The target was the large ribosomal subunit protein uL30 (rpl30) of Saccharolobus islandicus.

Target sequence: MVELLGIIRIRGWAKAPWYINETLEMLRLRYNFNTMMYPKTSQILGMLNKVSPYVTWGEIDPDTLKLLIIKRLETAKGDKVSDSYVKEVLKIENIDTMVKQLYEGKIYLHKLDQYFKLPIRLHPPKGGFKGSVKRPYKNKGEFGYRGDKINELMRRMM

Starting antibody Fv, with its heavy chain (HC) and light chain (LC) each numbered sequentially: VH: QVQLVESGGGVVQPGRSLRLSCTASGFTFKDYAMHWVRQAPGKGLEWVAAIAYDGSNKWYAESVKGRFTISRDNSKNILFLQMDSLRLEDTAVYYCARDFVEGQYFDYWGQGTLVTFSS VL: DIQMTQSPSSVSASVGDRVTITCRASQGISDWLAWYQQKPGKAPKLLIYGASDLQSGVPSRFSGSGSGSDFTLTISSLQPEDFATYYCQQANEWPLTFGGGTKVEHK

Predicted complex (target, then binder):
Amino acid sequence: MVELLGIIRIRGWAKAPWYINETLEMLRLRYNFNTMMYPKTSQILGMLNKVSPYVTWGEIDPDTLKLLIIKRLETAKGDKVSDSYVKEVLKIENIDTMVKQLYEGKIYLHKLDQYFKLPIRLHPPKGGFKGSVKRPYKNKGEFGYRGDKINELMRRMM
Amino acid sequence: QVQLVESGGGVVQPGRSLRLSCTASGFTFKDYAMHWVRQAPGKGLEWVAAIAYDGSNKWYAESVKGRFTISRDNSKNILFLQMDSLRLEDTAVYYCARDFVEGQYFDYWGQGTLVTFSS
Amino acid sequence: DIQMTQSPSSVSASVGDRVTITCRASQGISDWLAWYQQKPGKAPKLLIYGASDLQSGVPSRFSGSGSGSDFTLTISSLQPEDFATYYCQQANEWPLTFGGGTKVEHK
């Protein structure tokens, strides 16, 4: 079973320095509230630490991932993702099976941009952010690693 | 309390320039993106320009691009709109508006300042 | 640019009435929509964002619904202070655009 990191860009209007922006582009986090999921690897964690002032991340759970697919993920044409679409393009039974295979490491969402519009765009969080986006999560702010609290934030941004 | 107060409107001749100001108080101005939105008399709302919280990026409506410049002074909590080459169609009340957490929604507005023309 | 079309352009209603205003986008905008209230001589006030999320301090008689291209603002029981003009606004893409407005006036 693979741990999946959910990653949200939370500072998007101000320009990042060129070396930060290069890494954000590789992560497909070009604009504010762009959101991607990647397997938890040392390479991804290294990239996240480099861009940490601009993003927040944590381990996404299966229920939140399923909700994200249903509510925010779009087909390449911009339609909502359905069980029938997943069956047609991925040759699997339904969205529940898609989520299972993502956690088994059999498929990777970031490699499926021929079928899905990536990155995912979230809304601003309901009620706004709880702290400053210019401070780390661990110090009463919002950016950087937040562990399983990424799930609560993502649900407020759907 | 969040307050936004516009000034600098008035009666001008076509082709002239005006500089609008918006003074902000009651919040940490330098943490918020800002907008200008205008409303012609008896008409609806039209978005004009936006600026990032640190001034590093700016966006403009096509109707004003190349003529208007949005800027900000975060040390004085002031948002500006420099309006050059003014046209009769620029007649409007101009509102300063705060962006809701970079979400492109306008959660607080000023009272507006009127720009009109004499022939 | 995304054009926003509101209907009706005006509504005559009485205190206590249920009022429904619609807004249509020229292309899909998911739920990237806000509603504003504006009284004569005053600045607009944000009521709803994200199509259905009520802004802090806004009475619960206001509600929004819709997704894609069709959206509705509902006032469940009109109050005297609700006579105003209402605007929708899309936040899906630049440039940000507003509907033409719906004036809610006393019957």
């Amino acid at each position: 079973m693979v741990e999946l990191l959910g990653i949200i860009r939370i500072r998007g209007w101000a320009k990042a320095p060129w070396y930060i922006n290069e890494t954000l582009e590789m992560l497909r986090l070009r604009y504010n509230f762009n959101t991607m999921m990647y397997p938890k690897t040392s390479q991804i964690l290294g990239m996240l630490n480099k861009v940490s002032p601009y993003v927040t991340w944590g381990e996404i759970d299966p229920d939140t991932l399923k909700l994200l697919i249903i509510k925010r993920l779009e087909t390449a044409k911009g339609d909502k993702v359905s069980d029938s679409y997943v069956k047609e393009v991925l040759k699997i039974e339904n969205i529940d099976t898609m989520v299972k295979q993502l956690y088994e490491g059999k498929i990777y969402l970031h490699k499926l941009d021929q079928y899905f519009k990536l990155p995912i765009r979230l809304h601003p969080p309901k009620g706004g952010f709880k702290g400053s986006v210019k401070r780390p999560y661990k110090n009463k702010g919002e950016f950087g690693y937040r562990g399983d609290k990424i799930n609560e934030l993502m649900r407020r941004m759907m | 309390q969040v307050q936004l107060v516009e000034s600098g409107g008035g009666v001008v001749q076509p082709g002239r320039s005006l500089r609008l100001s918006c003074t902000a108080s009651g919040f940490t101005f330098k943490d918020y993106a800002m907008h200008w939105v205008r409303q012609a008399p008896g008409k609806g709302l039209e978005w004009v320009a936006a600026i990032a919280y640190d001034g590093s990026n700016k966006w403009y409506a096509e109707s004003v691009k190349g003529r208007f410049t949005i800027s900000r002074d975060n040390s004085k909590n002031i948002l500006f709109l420099q309006m050059d080459s003014l046209r009769l169609e620029d007649t409007a009340v101009y509102y300063c508006a705060r962006d809701f957490v970079e979400g492109q929604y306008f959660d607080y507005w000023g009272q507006g300042t009127l720009v009109t023309f004499s022939s | 640019d995304i054009q926003m079309t509101q209907s009706p352009s005006s509504v005559s209603a009485s205190v206590g009435d249920r009022v429904t205003i619609t807004c249509r986008a020229s292309q899909g905008i998911s739920d990237w929509l806000a509603w504003y209230q504006q009284k004569p001589g005053k600045a607009p006030k944000l009521l709803i964002y994200g199509a259905s999320d009520l802004q802090s301090g806004v009475p619960s008689r206001f509600s929004g619904s819709g997704s894609g291209s069709d959206f509705t603002l509902t006032i469940s029981s009109l109050q005297p202070e609700d006579f105003a003009t209402y605007y929708c606004q899309q936040a899906n893409e630049w440039p940000l655009t507003f509907g033409g407005g719906t004036k809610v006036e006393h019957k």

Every structure and effect reported here was predicted computationally rather than measured.

The first design combined HC W59Y/F100H, and predicted affinity decreased sharply. In the starting antibody, HC Trp59 in CDR-H2 lay against target Trp13, while HC Phe100 in CDR-H3 rested on target Pro124 and Gly128. Both replacements were smaller, more polar aromatics and may have supplied too little nonpolar surface. However, the mutant could not be placed reliably on the target, and neither mutation could be blamed individually.

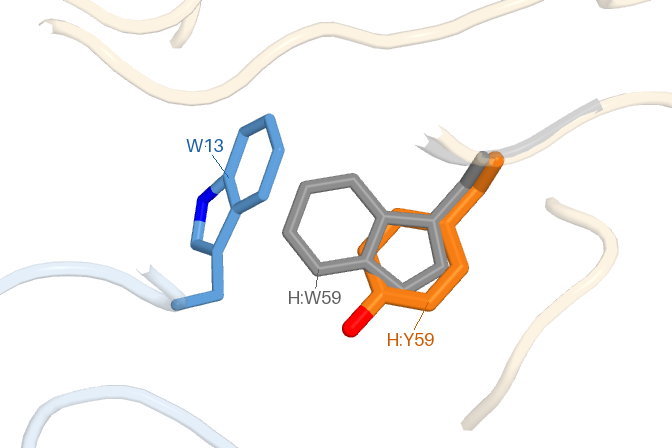
HC W59Y and target Trp13, with the previous binder superposed on the new pose, the old side chain in gray, the new one in orange and the target in blue. Dashes in these pictures mark polar contacts in a single prediction; the text counts only contacts that most of the models share.

HC N57E/W59L, also made from the starting antibody, produced a large decrease in predicted affinity. HC Asn57 had hydrogen-bonded to the backbone of target Trp13 and leaned on target Lys15. A glutamate side chain cannot donate a hydrogen bond as asparagine can, and leucine at HC position 59 offered target Trp13 no aromatic ring. Either loss could have mattered, but the binding geometry was too uncertain to tell.

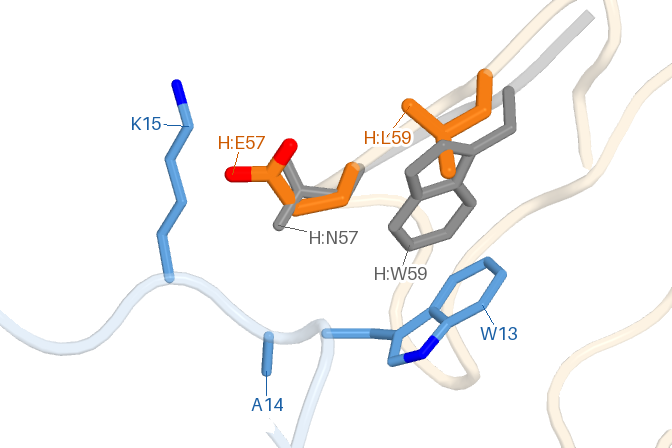
HC N57E/W59L with target Trp13, Ala14 and Lys15.

When HC F100W was paired with LC W32Q, predicted affinity fell far below that of the starting antibody. LC Trp32 in CDR-L1 had covered target Arg121, Leu122 and His123, just along the loop from the Pro124 contacted by HC Phe100. The design thus removed a broad ring from one part of this loop and added bulk at another. No dependable structure emerged to show which was less well tolerated.

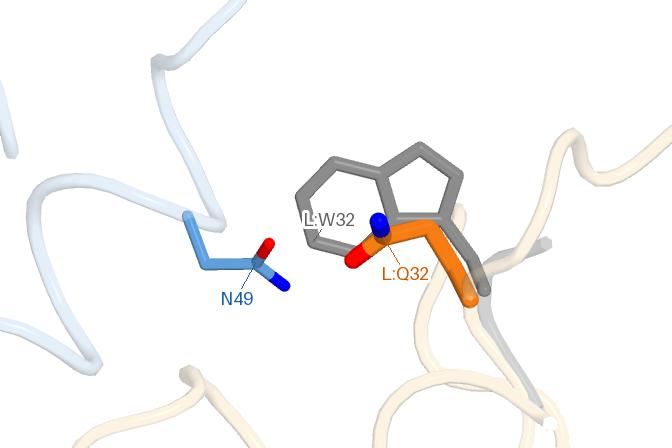
LC W32Q and target Asn49, with the previous binder superposed on the new pose.

The combination of HC F100Y and LC G50A increased predicted affinity greatly, and this design became the current lead. HC Tyr100 kept the ring contact with target Pro124 and added hydrogen bonds to the backbone of target Pro125, Gly127 and Gly128. Glycine-rich loops leave their backbone accessible, which plausibly suited a ring tipped with a hydroxyl. In CDR-L2, the methyl group of LC Ala50 settled against target His123, which glycine had only grazed. Nearby, target Arg121 lost a hydrogen bond to HC Gln104 and gained one to LC Asn92. Since both mutations added contacts, the gain could not be assigned to either alone.

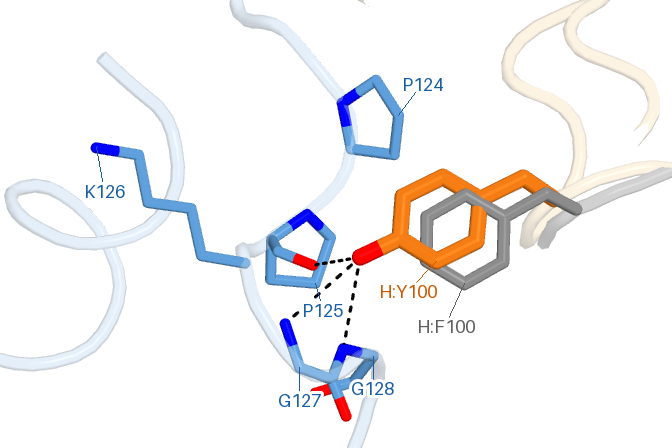
HC F100Y with target Pro124, Pro125, Lys126, Gly127 and Gly128.

Introduced alone into this lead, HC W59L left predicted affinity essentially unchanged and was not retained. Leucine still touched target Trp13, suggesting that an aliphatic side chain could serve here. Among several nearby shifts, HC Asn57 exchanged its hydrogen bond to the Trp13 backbone for a packing contact, and HC His35 lost contact with that target residue. This tolerance cast suspicion on N57E in the earlier HC N57E/W59L pair, although the two designs had different backgrounds.

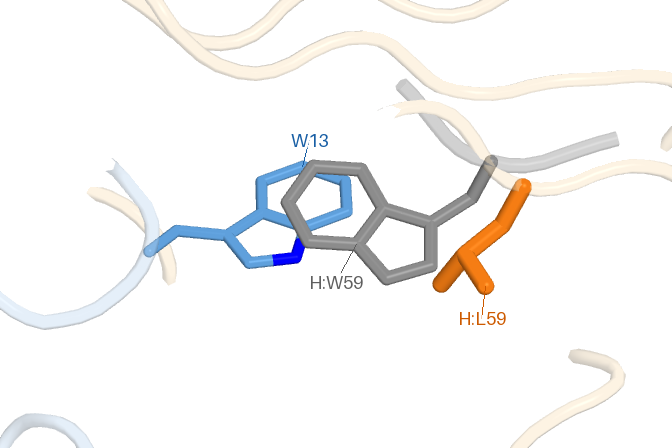
HC W59L with target Trp13.

HC K30W, in CDR-H1, made no appreciable difference to predicted affinity, and the lead stood. HC Lys30 had hydrogen-bonded to target Lys134 through its own backbone, and tryptophan did the same. That bond required no particular side chain, and the large ring found no additional partner.

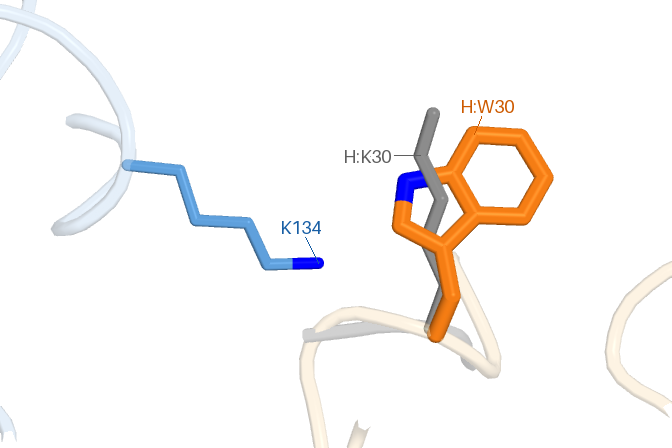
HC K30W with target Lys134.

With HC K30E, predicted affinity again stayed level with the lead, and the mutation was set aside. Glutamate preserved the backbone hydrogen bond and added a salt bridge to target Lys134, while HC Tyr53 and Glu102 gained contact with target Arg11. Losses elsewhere may have offset these gains: HC Tyr100 no longer bonded to the backbone of target Gly128, and packing was lost between LC Asp31 and target His123 and between LC Trp32 and target Pro124.

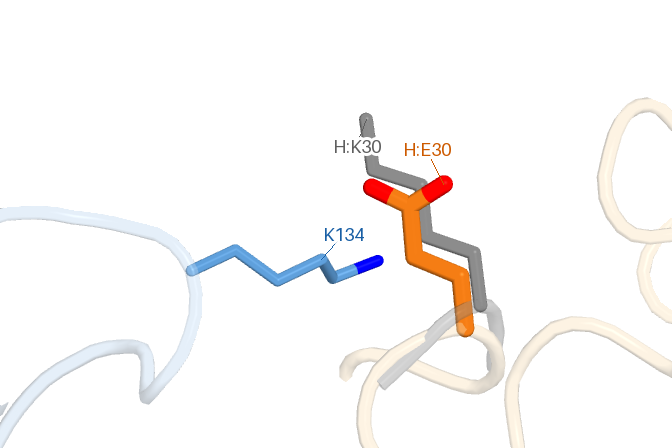
HC K30E with target Lys134.

A design carrying HC Y100F and LC D31W showed a steep decrease in predicted affinity and was discarded. The return to phenylalanine removed the hydroxyl that had engaged the backbone of target Pro125, Gly127 and Gly128. Replacing LC Asp31 removed a carboxylate that had formed a salt bridge with target Arg72 and a hydrogen bond with target His123. Both losses were plausible causes, but the new complex could not be modelled with confidence, and their shares remained unknown.

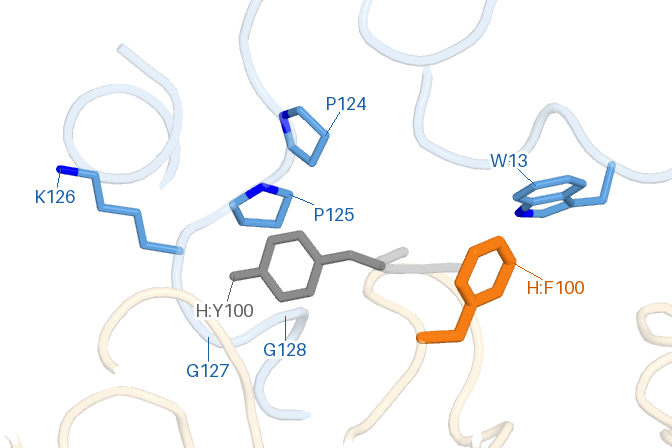
HC Y100F with target Trp13 and the loop from Pro124 to Gly128.

HC K30D increased predicted affinity and was carried forward into the lead. Like glutamate, aspartate kept the backbone hydrogen bond and formed a salt bridge with target Lys134, which the neighboring HC Asp31 also engaged. Charge alone could not explain the result, because glutamate had brought no benefit. The shorter side chain may have made the ion pair with less disturbance to the rest of the interface, since only the contact between LC Trp32 and target Pro124 was lost.

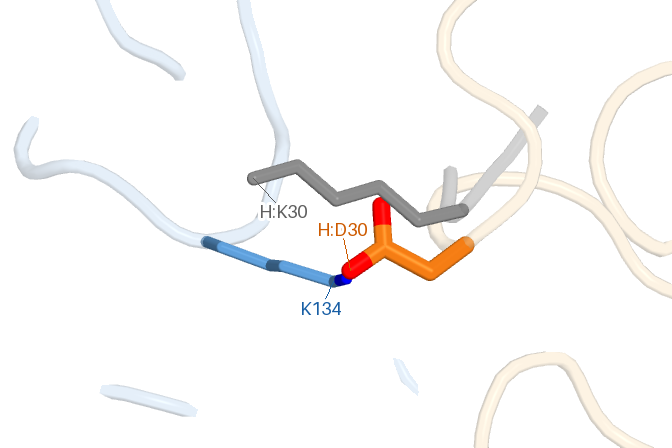
HC K30D with target Lys134.

Predicted affinity held steady after HC A52V, so the lead kept alanine at this CDR-H2 position. Valine maintained the contact with target Trp13 and reached target Ala14, but HC Asp54 lost its own contact with Ala14. HC Glu102 also rearranged against target Asn32, and LC Ser30 gained a hydrogen bond to target Glu74. The extra bulk appeared to redistribute contacts without improving the overall fit.

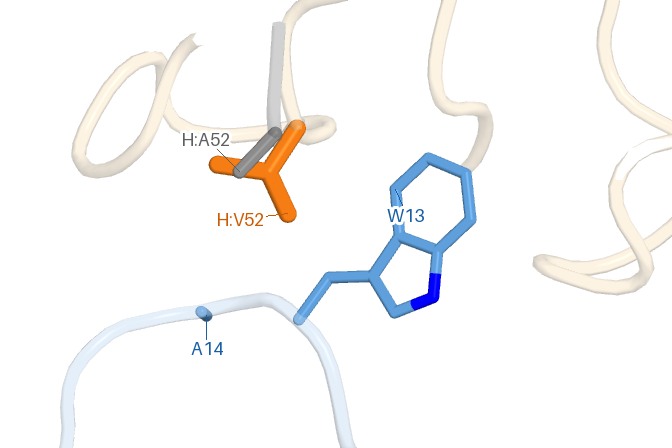
HC A52V with target Trp13 and Ala14.

In CDR-H3, HC V101W brought an increase in predicted affinity, and this design became the current lead. In the preceding lead, valine had touched only target Phe129, whereas tryptophan extended across target Gly128, Phe129 and Val133. The broad indole probably helped by covering more of this largely nonpolar patch, which it did without displacing contacts elsewhere.

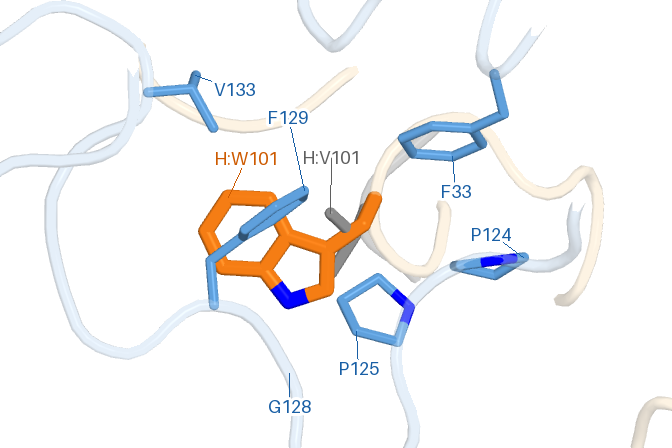
HC V101W with target Phe33, Pro124, Pro125, Gly128, Phe129 and Val133.

HC S56E was about neutral for predicted affinity and was not adopted. HC Ser56 had rested against target Lys15 and hydrogen-bonded to its backbone. Glutamate kept the packing but lost the bond, and it formed no salt bridge despite the lysine's positive charge. HC Asp54 took over bonding to that backbone, which, along with other small rearrangements, may have compensated.

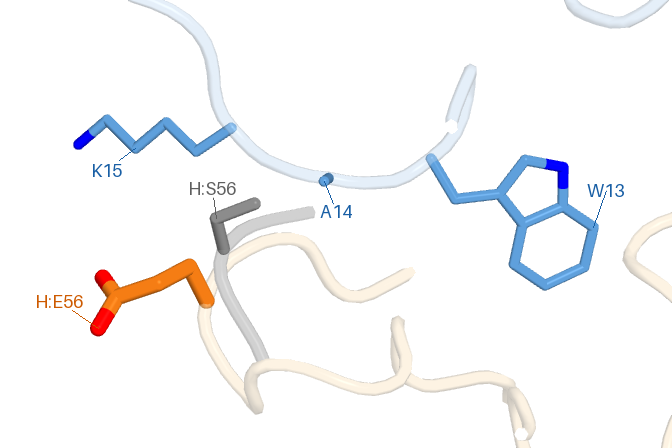
HC S56E with target Trp13, Ala14 and Lys15.

Together, HC H35E and LC W32E caused a large decrease in predicted affinity, leaving the lead in place. HC His35 had lain against target Trp13, which glutamate scarcely reached. LC Glu32 stayed in contact with target Arg121 and His123 and even formed a salt bridge with the arginine, but it lost the tryptophan's contact with target Leu122. HC Asp99 also parted from target Trp13, and hydrogen bonds from HC Tyr100 to target Gly127 and from HC Tyr105 to target His123 disappeared. Lost ring packing and the cost of partly burying carboxylates probably outweighed the ion pair, although neither mutation was tested alone.

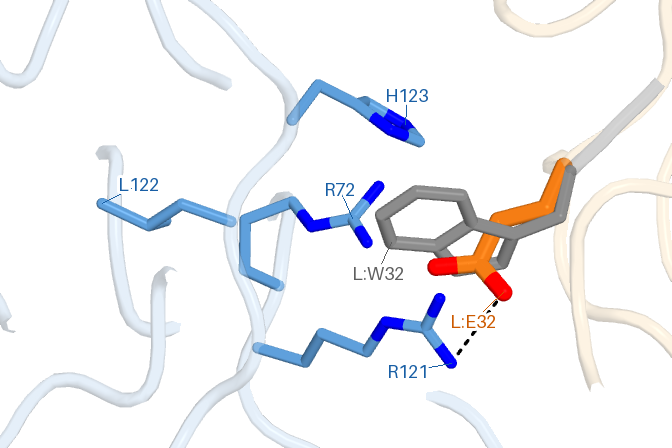
LC W32E with target Arg72, Arg121, Leu122 and His123.

LC A50S gave much the same predicted affinity as the lead, and alanine was kept. Serine remained against target His123 and added a hydrogen bond to it, while HC Tyr105 lost its bond to the same residue. The histidine had in effect changed partners, which could explain the lack of a net gain.

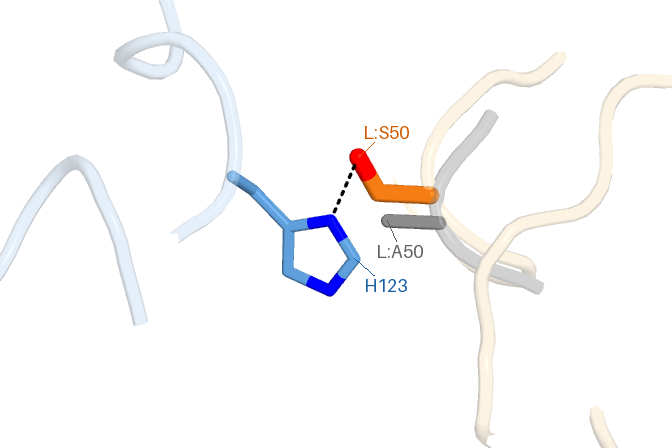
LC A50S with target His123.

The best design overall carried HC K30D/F100Y/V101W and LC G50A. Its predicted affinity was far higher than that of the starting antibody, and its interface was modelled with confidence.

Final sequence: VH: QVQLVESGGGVVQPGRSLRLSCTASGFTFDDYAMHWVRQAPGKGLEWVAAIAYDGSNKWYAESVKGRFTISRDNSKNILFLQMDSLRLEDTAVYYCARDYWEGQYFDYWGQGTLVTFSS VL: DIQMTQSPSSVSASVGDRVTITCRASQGISDWLAWYQQKPGKAPKLLIYAASDLQSGVPSRFSGSGSGSDFTLTISSLQPEDFATYYCQQANEWPLTFGGGTKVEHK

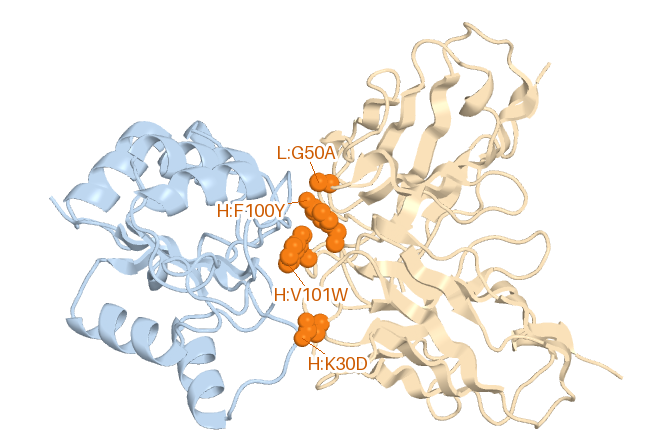
The whole final complex, with the target in pale blue, the binder in pale orange and the side chains that differ from the start as orange spheres.

Taken together, the predictions favored a binder that surrounded target Trp13 while following the target loop from Arg121 to Lys134. Trp13 was enclosed by residues including HC His35, Trp59 and Glu102 and LC Trp94. Leucine at HC 59, valine at HC 52 and glutamate at HC 56 were tolerated in this region, but the gains came along the other loop. There the preferred side chains were a tyrosine at HC 100 against the exposed backbone, together with a small alanine or serine at LC 50 beside target His123, a broad aromatic at HC 101 over target Phe129 and Val133, and a short acid at HC 30 beside target Lys134.

The predictions also favored keeping HC His35 and Asn57 and LC Asp31 and Trp32, and avoiding histidine or tryptophan at HC 100, although this evidence came entirely from paired mutations. They argued against trading well-packed rings for charged or polar side chains, and they gave little reward for a new hydrogen bond or salt bridge that came at the expense of existing contacts.